Side-chain replacements in a minibinder against a plant sulfotransferase

The surface covered by the binder was a mostly helical patch on a sulfotransferase from flowering plants (Mesangiospermae), taking in some adjoining loop and strand. The binder was a helical miniprotein of 70 residues. All structures and binding changes described here came from computational prediction, not from experiment.

Target sequence: MSEANTDIDVIHSWSAPRSLSTSLMYSFAQRDDTEVLDEPLYAYFLKVTGAKRPYRDAVLSNMECDGNKVVKDIIFGPGEKKFRYCKHMAKQHLPGLTDELMKRGKHFILIRNPIEILPSFDEHVPSSFLELGLGDLVSLYSELSRLGKPPPVIDAADLRTDPEV

Starting binder sequence: RKFDRERIEAVVDEIIRERNFEPDRMMEVARRHGLSELEAELAIMAVKAEILKKGDATHEELDAVKRFNQ

Here is the predicted structure of the unmutated complex.
């Protein structure tokens, strides 16, 4: 345990696509006492899953790919701010990561009701869009609850731009 | 063909009231209300969102609802 862990309060946001997670991260970034990390496990996710995404090679070259090093040295690493806000996508929480990720920091889940994002769509909506994220979020909620720390869940529909958490 | 929001929401409400999140049971409720396969999938994803928002599901209930995507 480094002194950075005692000095920096780490906040984890877990979300699915189209939940306004980027807007929320930028609200935290406006605070003088807060630094933000935008998907610090993304290179790890790309490497472990083999997922093909734009700029894959650049991401793998410029971001740490070892998930446990990301948790130890980046998420819980040293820093100068009072708070460190980590925006995660739920799918990036893959098996084999150190237990420290779930045990430490404050976690919350950001959701959006899928009925609310499809008001005029019909059968053209891909089923993969309808399935992604909420299952992973249920798994995350279940894991944190088993640790005795059920996370707050914030509905994006209720979200206001407010730097206070 | 468009999604029938009222019927989807009725299915969600019935599943939540019943508290039985086994995949076969949730599909049975959806079929009784005449949902298409896609409408049923949407309803069950909305069930997941609702139980997360309420935060009152047991571990057993969370495990059951997660199995639907399997």

The patch offered the target's nonpolar P114, I115, L118, F121, L130, L134, L137 and V138, along with Y141, several serines and the charged E131, R146 and D155. The binder met it with its N-terminal loop and its first, third and fourth helices. Each mutant was built on the working design, meaning the best one found up to that point, and was compared with it.

Mutant 1. The replacement of I to L at position 8, in the binder's first helix, was predicted to be tolerated. The isoleucine had rested against the target's I115, whereas the leucine only grazed I115 and L118. The binder's M45 also lost touch with the target's E131. The two side chains are equally large and similarly greasy, which may be why the looser fit made no clear difference. The starting sequence remained the working design.

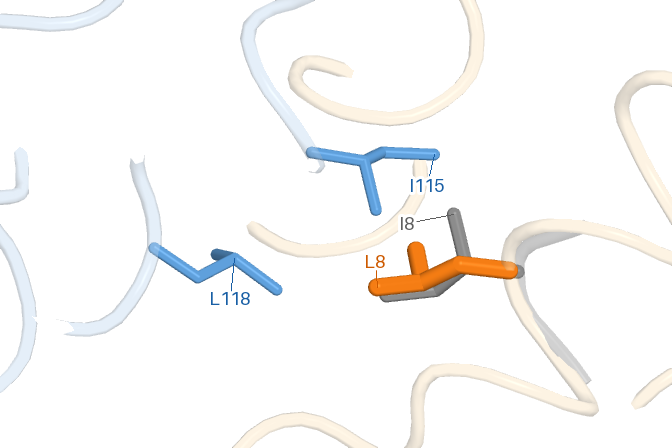
I to L at position 8 beside the target's I115 and L118, with the old side chain in gray, the new one in orange and target residues in blue. These views use one predicted model apiece and draw its polar contacts as dashes; the text goes by what most predictions agree on, which may be fewer bonds.

Mutant 2. Two replacements in the third helix, A to K at position 46 and A to I at position 49, gave a poorer predicted binder. A46 had sat against the target's I115, but the lysine merely brushed P114 and I115. The isoleucine kept the alanine's contact with the target's L134 and added I111, N113 and P114. Elsewhere, the binder's M45 gained L134 and its K53 gained I111, but its K48 lost L134, R5 lost a hydrogen bond to the backbone of I115, and I8 came away from I115. The larger side chains may have wedged the surfaces apart, although neither could be blamed individually. Both were discarded.

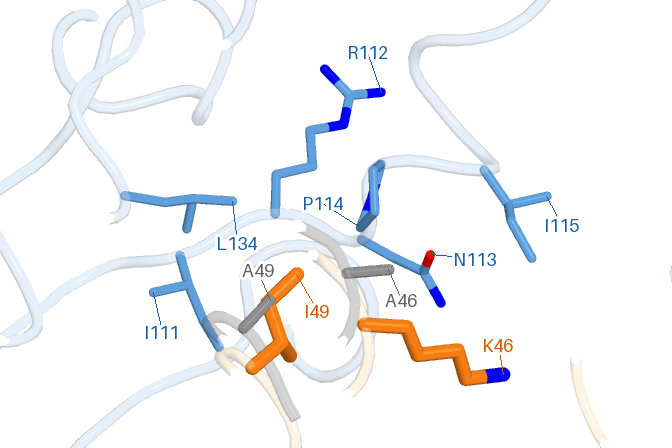
A to I at position 49 and A to K at position 46, with the target's I111, N113, P114, I115 and L134.

Mutant 3. With E to Q at position 41, in the third helix, predicted binding was essentially unchanged. The glutamate had only skimmed the target's S127, and the glutamine made no lasting contact. Removing a charge while preserving shape probably mattered little so near the edge of the interface. The working design kept E41.

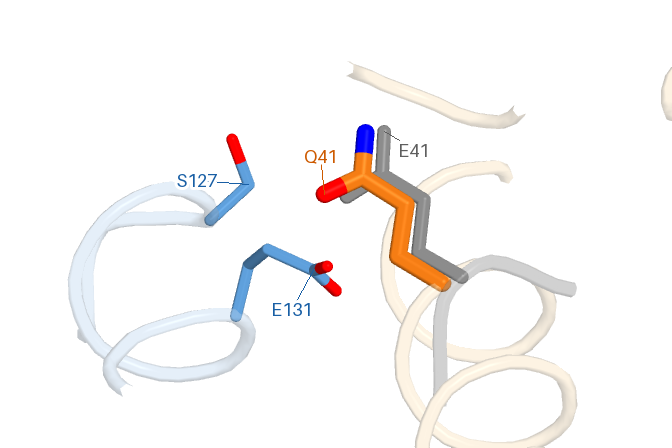
E to Q at position 41, shown with the target's S127 and E131.

Mutant 4. Changing L to Y at position 42, also in the third helix, left the modelled interaction neither stronger nor weaker. The leucine had lain against the target's P114 and L118. The tyrosine retained those neighbors, hydrogen-bonded to their backbone and reached F129 and L130 as well. These extra contacts did not explain the flat result, a reminder that touching more of a target need not improve a design. L42 stayed.

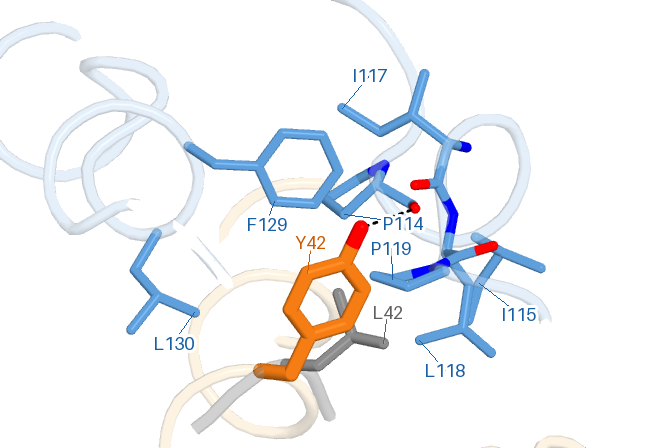
L to Y at position 42 among the target's P114, L118, F129 and L130.

Mutant 5. Near the binder's C-terminus, N to S at position 69 was predicted to be tolerated. The asparagine had made glancing contact with the target's E131 and G135, and the shorter serine had no regular partner. Meanwhile the binder's F3 picked up the target's V125, and its M45 lost E131. This loop position appeared to contribute little with either polar side chain, and the replacement was not carried forward.

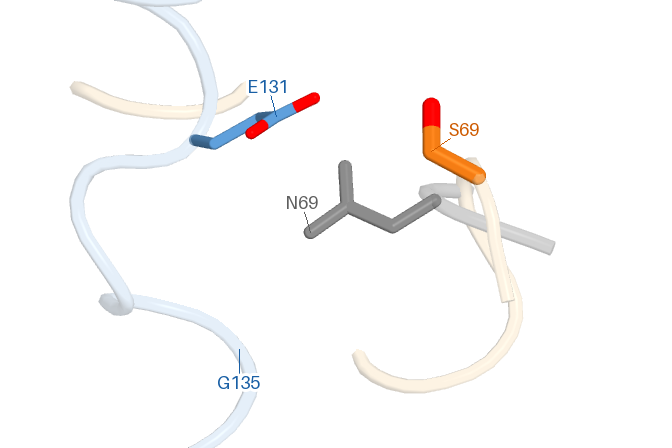
N to S at position 69, with the target's E131 and G135.

Mutant 6. The replacement of K to R at position 66, in the fourth helix, gave neither a better nor a poorer predicted binder. Like the lysine, the arginine lay along the target's V138 and S139, but it also brought its positive charge close to the target's R146. The binder's M45 traded the target's E131 for L132. Any repulsion was apparently small or offset, and one long, basic side chain served as well as the other. The working design did not change.

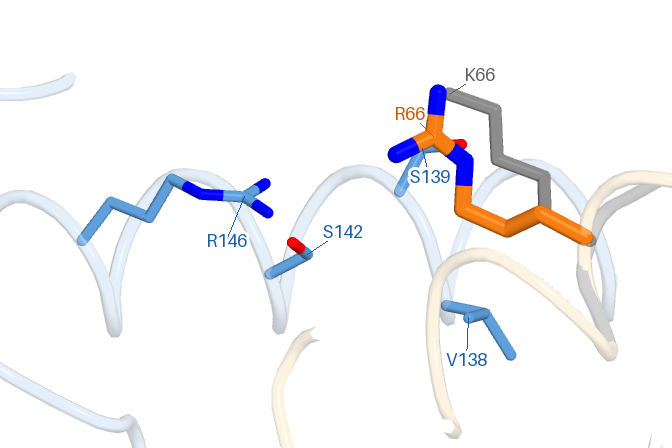
K to R at position 66 next to the target's V138, S139, S142 and R146.

Mutant 7. When L to E at position 38 was combined with H to F at position 59, the modelled interaction got stronger. In the third helix, L38 had touched the target's S127, while the glutamate had no settled partner in this model. In the fourth helix, the phenylalanine took over the histidine's place against the target's S145 and R146. The binder's R5 lost its hydrogen bond to the backbone of I115. A nonpolar ring can lie favorably along an arginine side chain, and glutamate suits an exposed site better than leucine does, so either replacement could have helped. Both entered the working design.

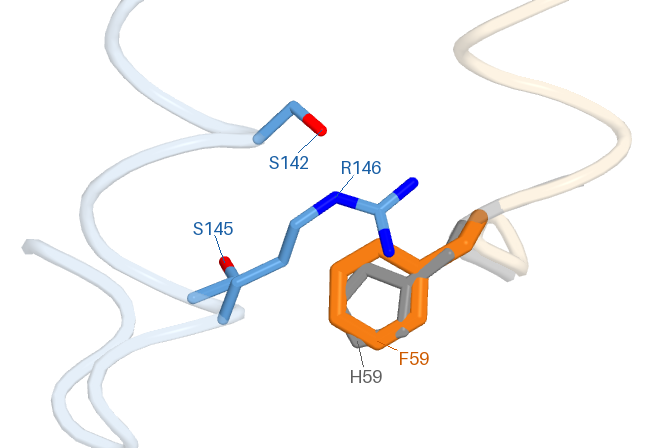
H to F at position 59, with the target's S142, S145 and R146.

Mutant 8. The replacement of K to M at position 66 was predicted to be advantageous. The methionine preserved the lysine's contacts with the target's V138 and S139 and extended to S142, although the binder's L62 lost a contact with V138. Methionine is long and flexible like lysine and arginine, but uncharged. Since arginine had brought no gain, the likely lesson was that this site preferred a neutral chain, able to cover a valine without placing positive charge near the target's R146. M66 was carried forward.

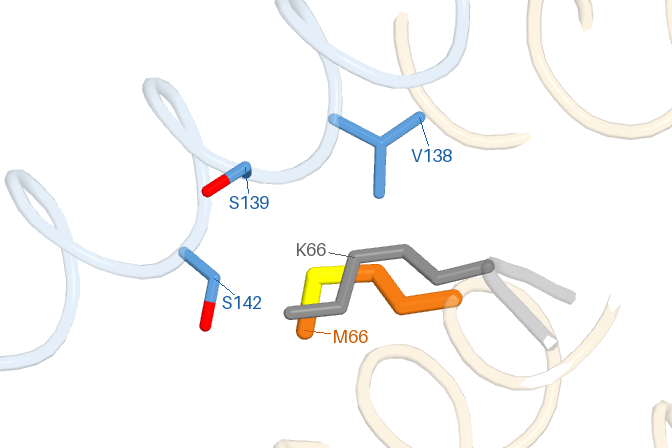
K to M at position 66 against the target's V138, S139 and S142.

Mutant 9. Together, F to W at position 3 and L to E at position 52 were predicted to be severely damaging. The mutant could not be placed reliably on the target, so its new contacts were unknown. In the working design, F3 in the N-terminal loop had touched the target's L118, and L52 in the third helix had nestled among I111, L137, V138, Y141 and V153. Burying a carboxylate in such a greasy pocket would be costly, which made the glutamate a natural suspect, but the bulkier tryptophan could also have contributed. Neither was kept.

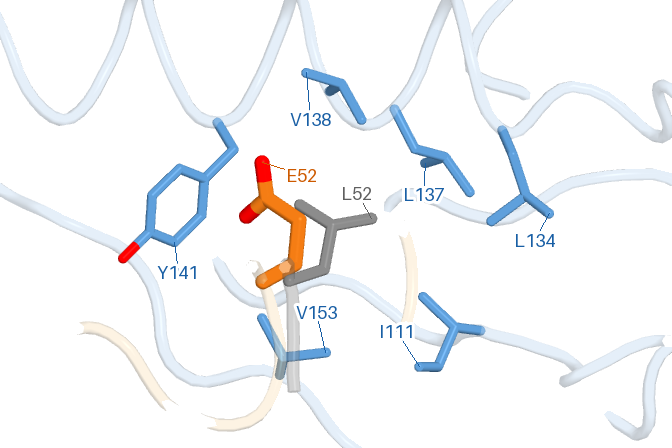
L to E at position 52, laid onto the earlier design's pose, with the target's I111, L134, L137, V138, Y141 and V153.

Mutant 10. Changing M to Y at position 45, in the third helix, produced a better predicted binder. The tyrosine lay against the target's L130 and E131, as the methionine had, and the binder's L42 now reached L130 too. A broad, rigid ring may have covered this spot more effectively than a flexible chain, with its hydroxyl suiting the partly polar surroundings. Y45 became part of the working design.

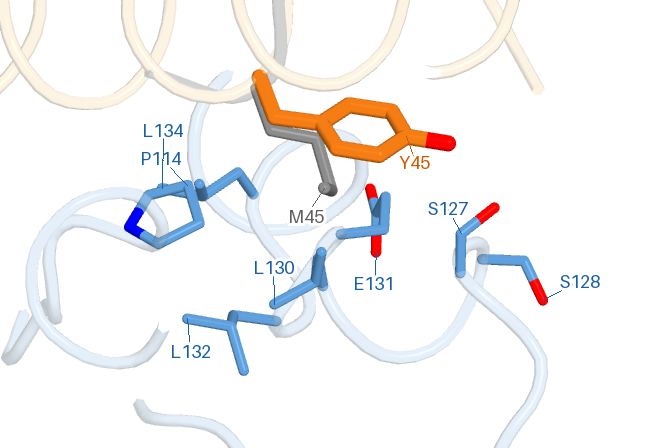
M to Y at position 45, with the target's L130, E131 and neighboring residues.

Mutant 11. At the binder's N-terminus, R to M at position 1 was predicted to be tolerated. The arginine had hydrogen-bonded to the backbone of the target's E123 and V125, whereas the methionine made only slight contact with E123. Exposed hydrogen bonds at a mobile chain end compete with water, which could explain why losing them cost so little. The working design retained R1.

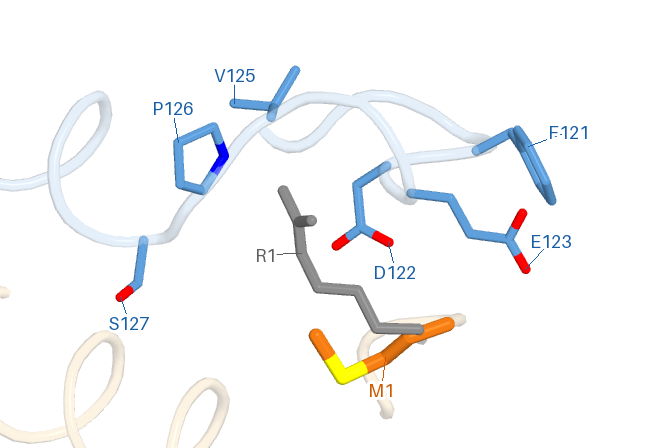
R to M at position 1 beside the target's loop from F121 to P126.

Mutant 12. The modelled interaction got weaker with A to S at position 49. Both residues sat against the target's L134, so the contacts alone did not account for the difference. Serine adds a hydroxyl that is costly to bury without a partner, and it favors a helix less than alanine does. Either effect could have been responsible, and the alanine was kept.

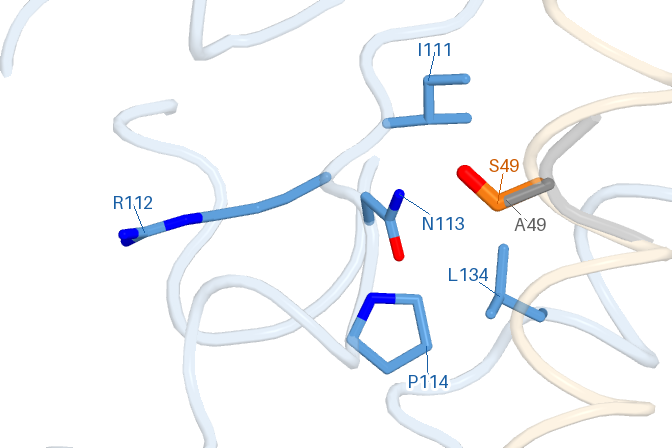
A to S at position 49, with the target's I111, N113, P114 and L134.

Mutant 13. At the same site, A to K at position 49 gave a much poorer predicted binder. The alanine had fitted against the target's L134, but with lysine no dependable bound arrangement emerged. Taken with the serine result and the earlier pair containing isoleucine, this suggested a tight, nonpolar space with little room for bulk or polarity. A49 again stayed in place.

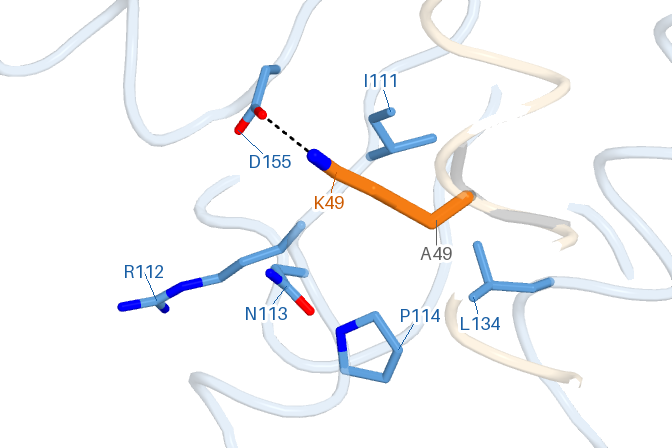
A to K at position 49, shown with the target's I111, N113, P114, L134 and D155.

Mutant 14. The replacement of Y to K at position 45 was predicted to be damaging. The ring's close fit against the target's L130 and E131 gave way to a hydrogen bond from the lysine to the backbone of L130, and the binder's A49 gained contact with the target's N113. No salt bridge to E131 appeared, despite the opposite charges. As in the comparison with methionine, the broad face of the tyrosine seemed to be what counted. The working design kept Y45.

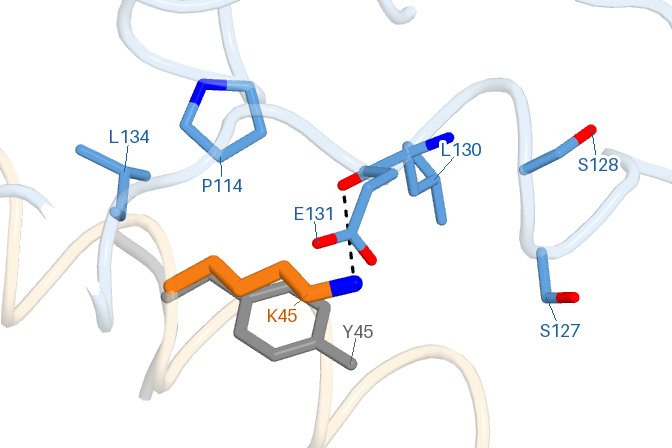
Y to K at position 45, with the target's L130, E131 and surrounding residues.

Mutant 15. With F to L at position 3, the modelled interaction got much weaker. By this stage, the phenylalanine lay among the target's L118, F121 and L130. The leucine still touched F121, formed a backbone-to-backbone hydrogen bond with it and reached V125, but it had left L118 and L130. The ring probably tied the binder's N-terminal loop into this hydrophobic cluster in a way that the smaller leucine could not. F3 was retained.

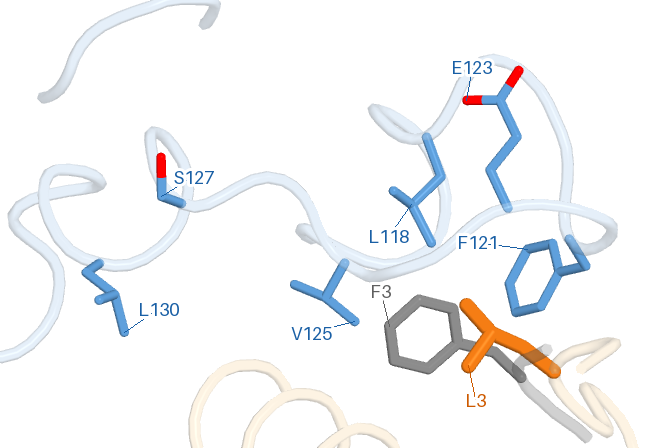
F to L at position 3 among the target's L118, F121, V125 and L130.

Mutant 16. The pairing of E to D at position 38 with A to I at position 46 was predicted to be strongly damaging. In the working design, E38 had come to form a hydrogen bond with the target's S127, and the shorter aspartate made no persistent contact. The isoleucine touched the target's P114 as well as the alanine's partner, I115. Around it, the binder's I8 lost I115, and its Y45 moved from the target's L130 and E131 to P114, L132 and L134. Crowding at position 46 may have shifted the helix, though this could not be separated from the loss of the hydrogen bond. Both replacements were dropped.

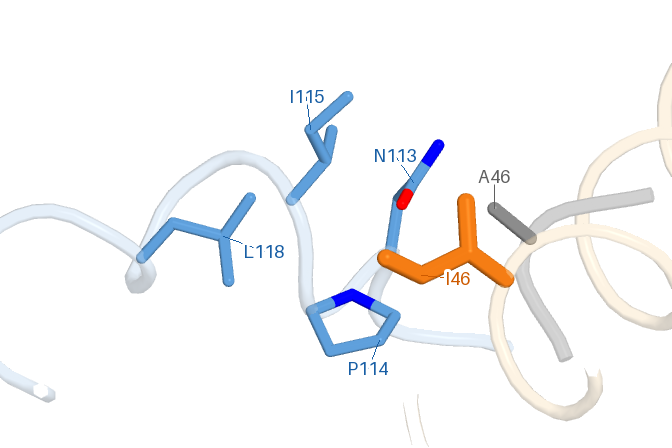
A to I at position 46, with the target's N113, P114, I115 and L118.

The best design overall was mutant 10, a far better predicted binder than the starting sequence, with a confidently modelled interface. It carried L to E at position 38, M to Y at position 45, H to F at position 59 and K to M at position 66.

Final binder sequence: RKFDRERIEAVVDEIIRERNFEPDRMMEVARRHGLSEEEAELAIYAVKAEILKKGDATFEELDAVMRFNQ

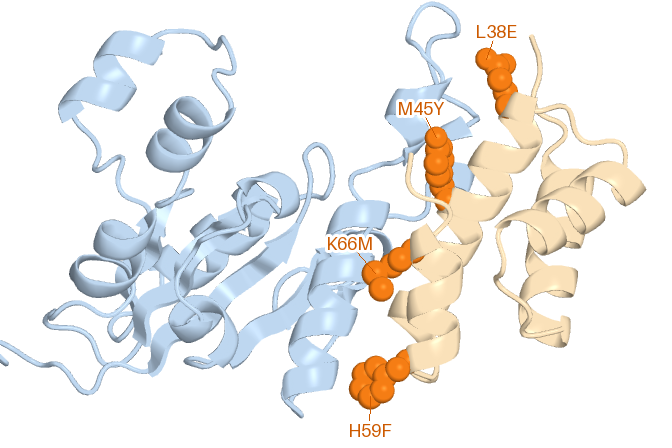
The whole final complex, with the target in pale blue, the binder in pale orange and the side chains that differ from the start as orange spheres.

On this target, the predictions favored a largely nonpolar interface centered on the binder's third helix. They preferred phenylalanine at position 3 for the target's L118, F121 and L130, tyrosine at 45 over L130 and E131, alanine at 49 against L134, and an uncharged methionine at 66 along V138, S139 and S142. Position 42 accepted leucine or tyrosine. On the evidence of paired replacements only, they also favored alanine at 46 against the target's I115, leucine at 52 in the pocket by Y141, and glutamate at 38 together with phenylalanine at 59. The binder's K53 and D63 formed salt bridges with the target's D155 and R146, but were never varied. Positions 1, 8, 41 and 69 accepted the replacements tried. What the predictions argued against was giving up the rings at 3 and 45, adding polarity or charge at 49 and, less certainly, adding bulk at 46 or burying a charge at 52.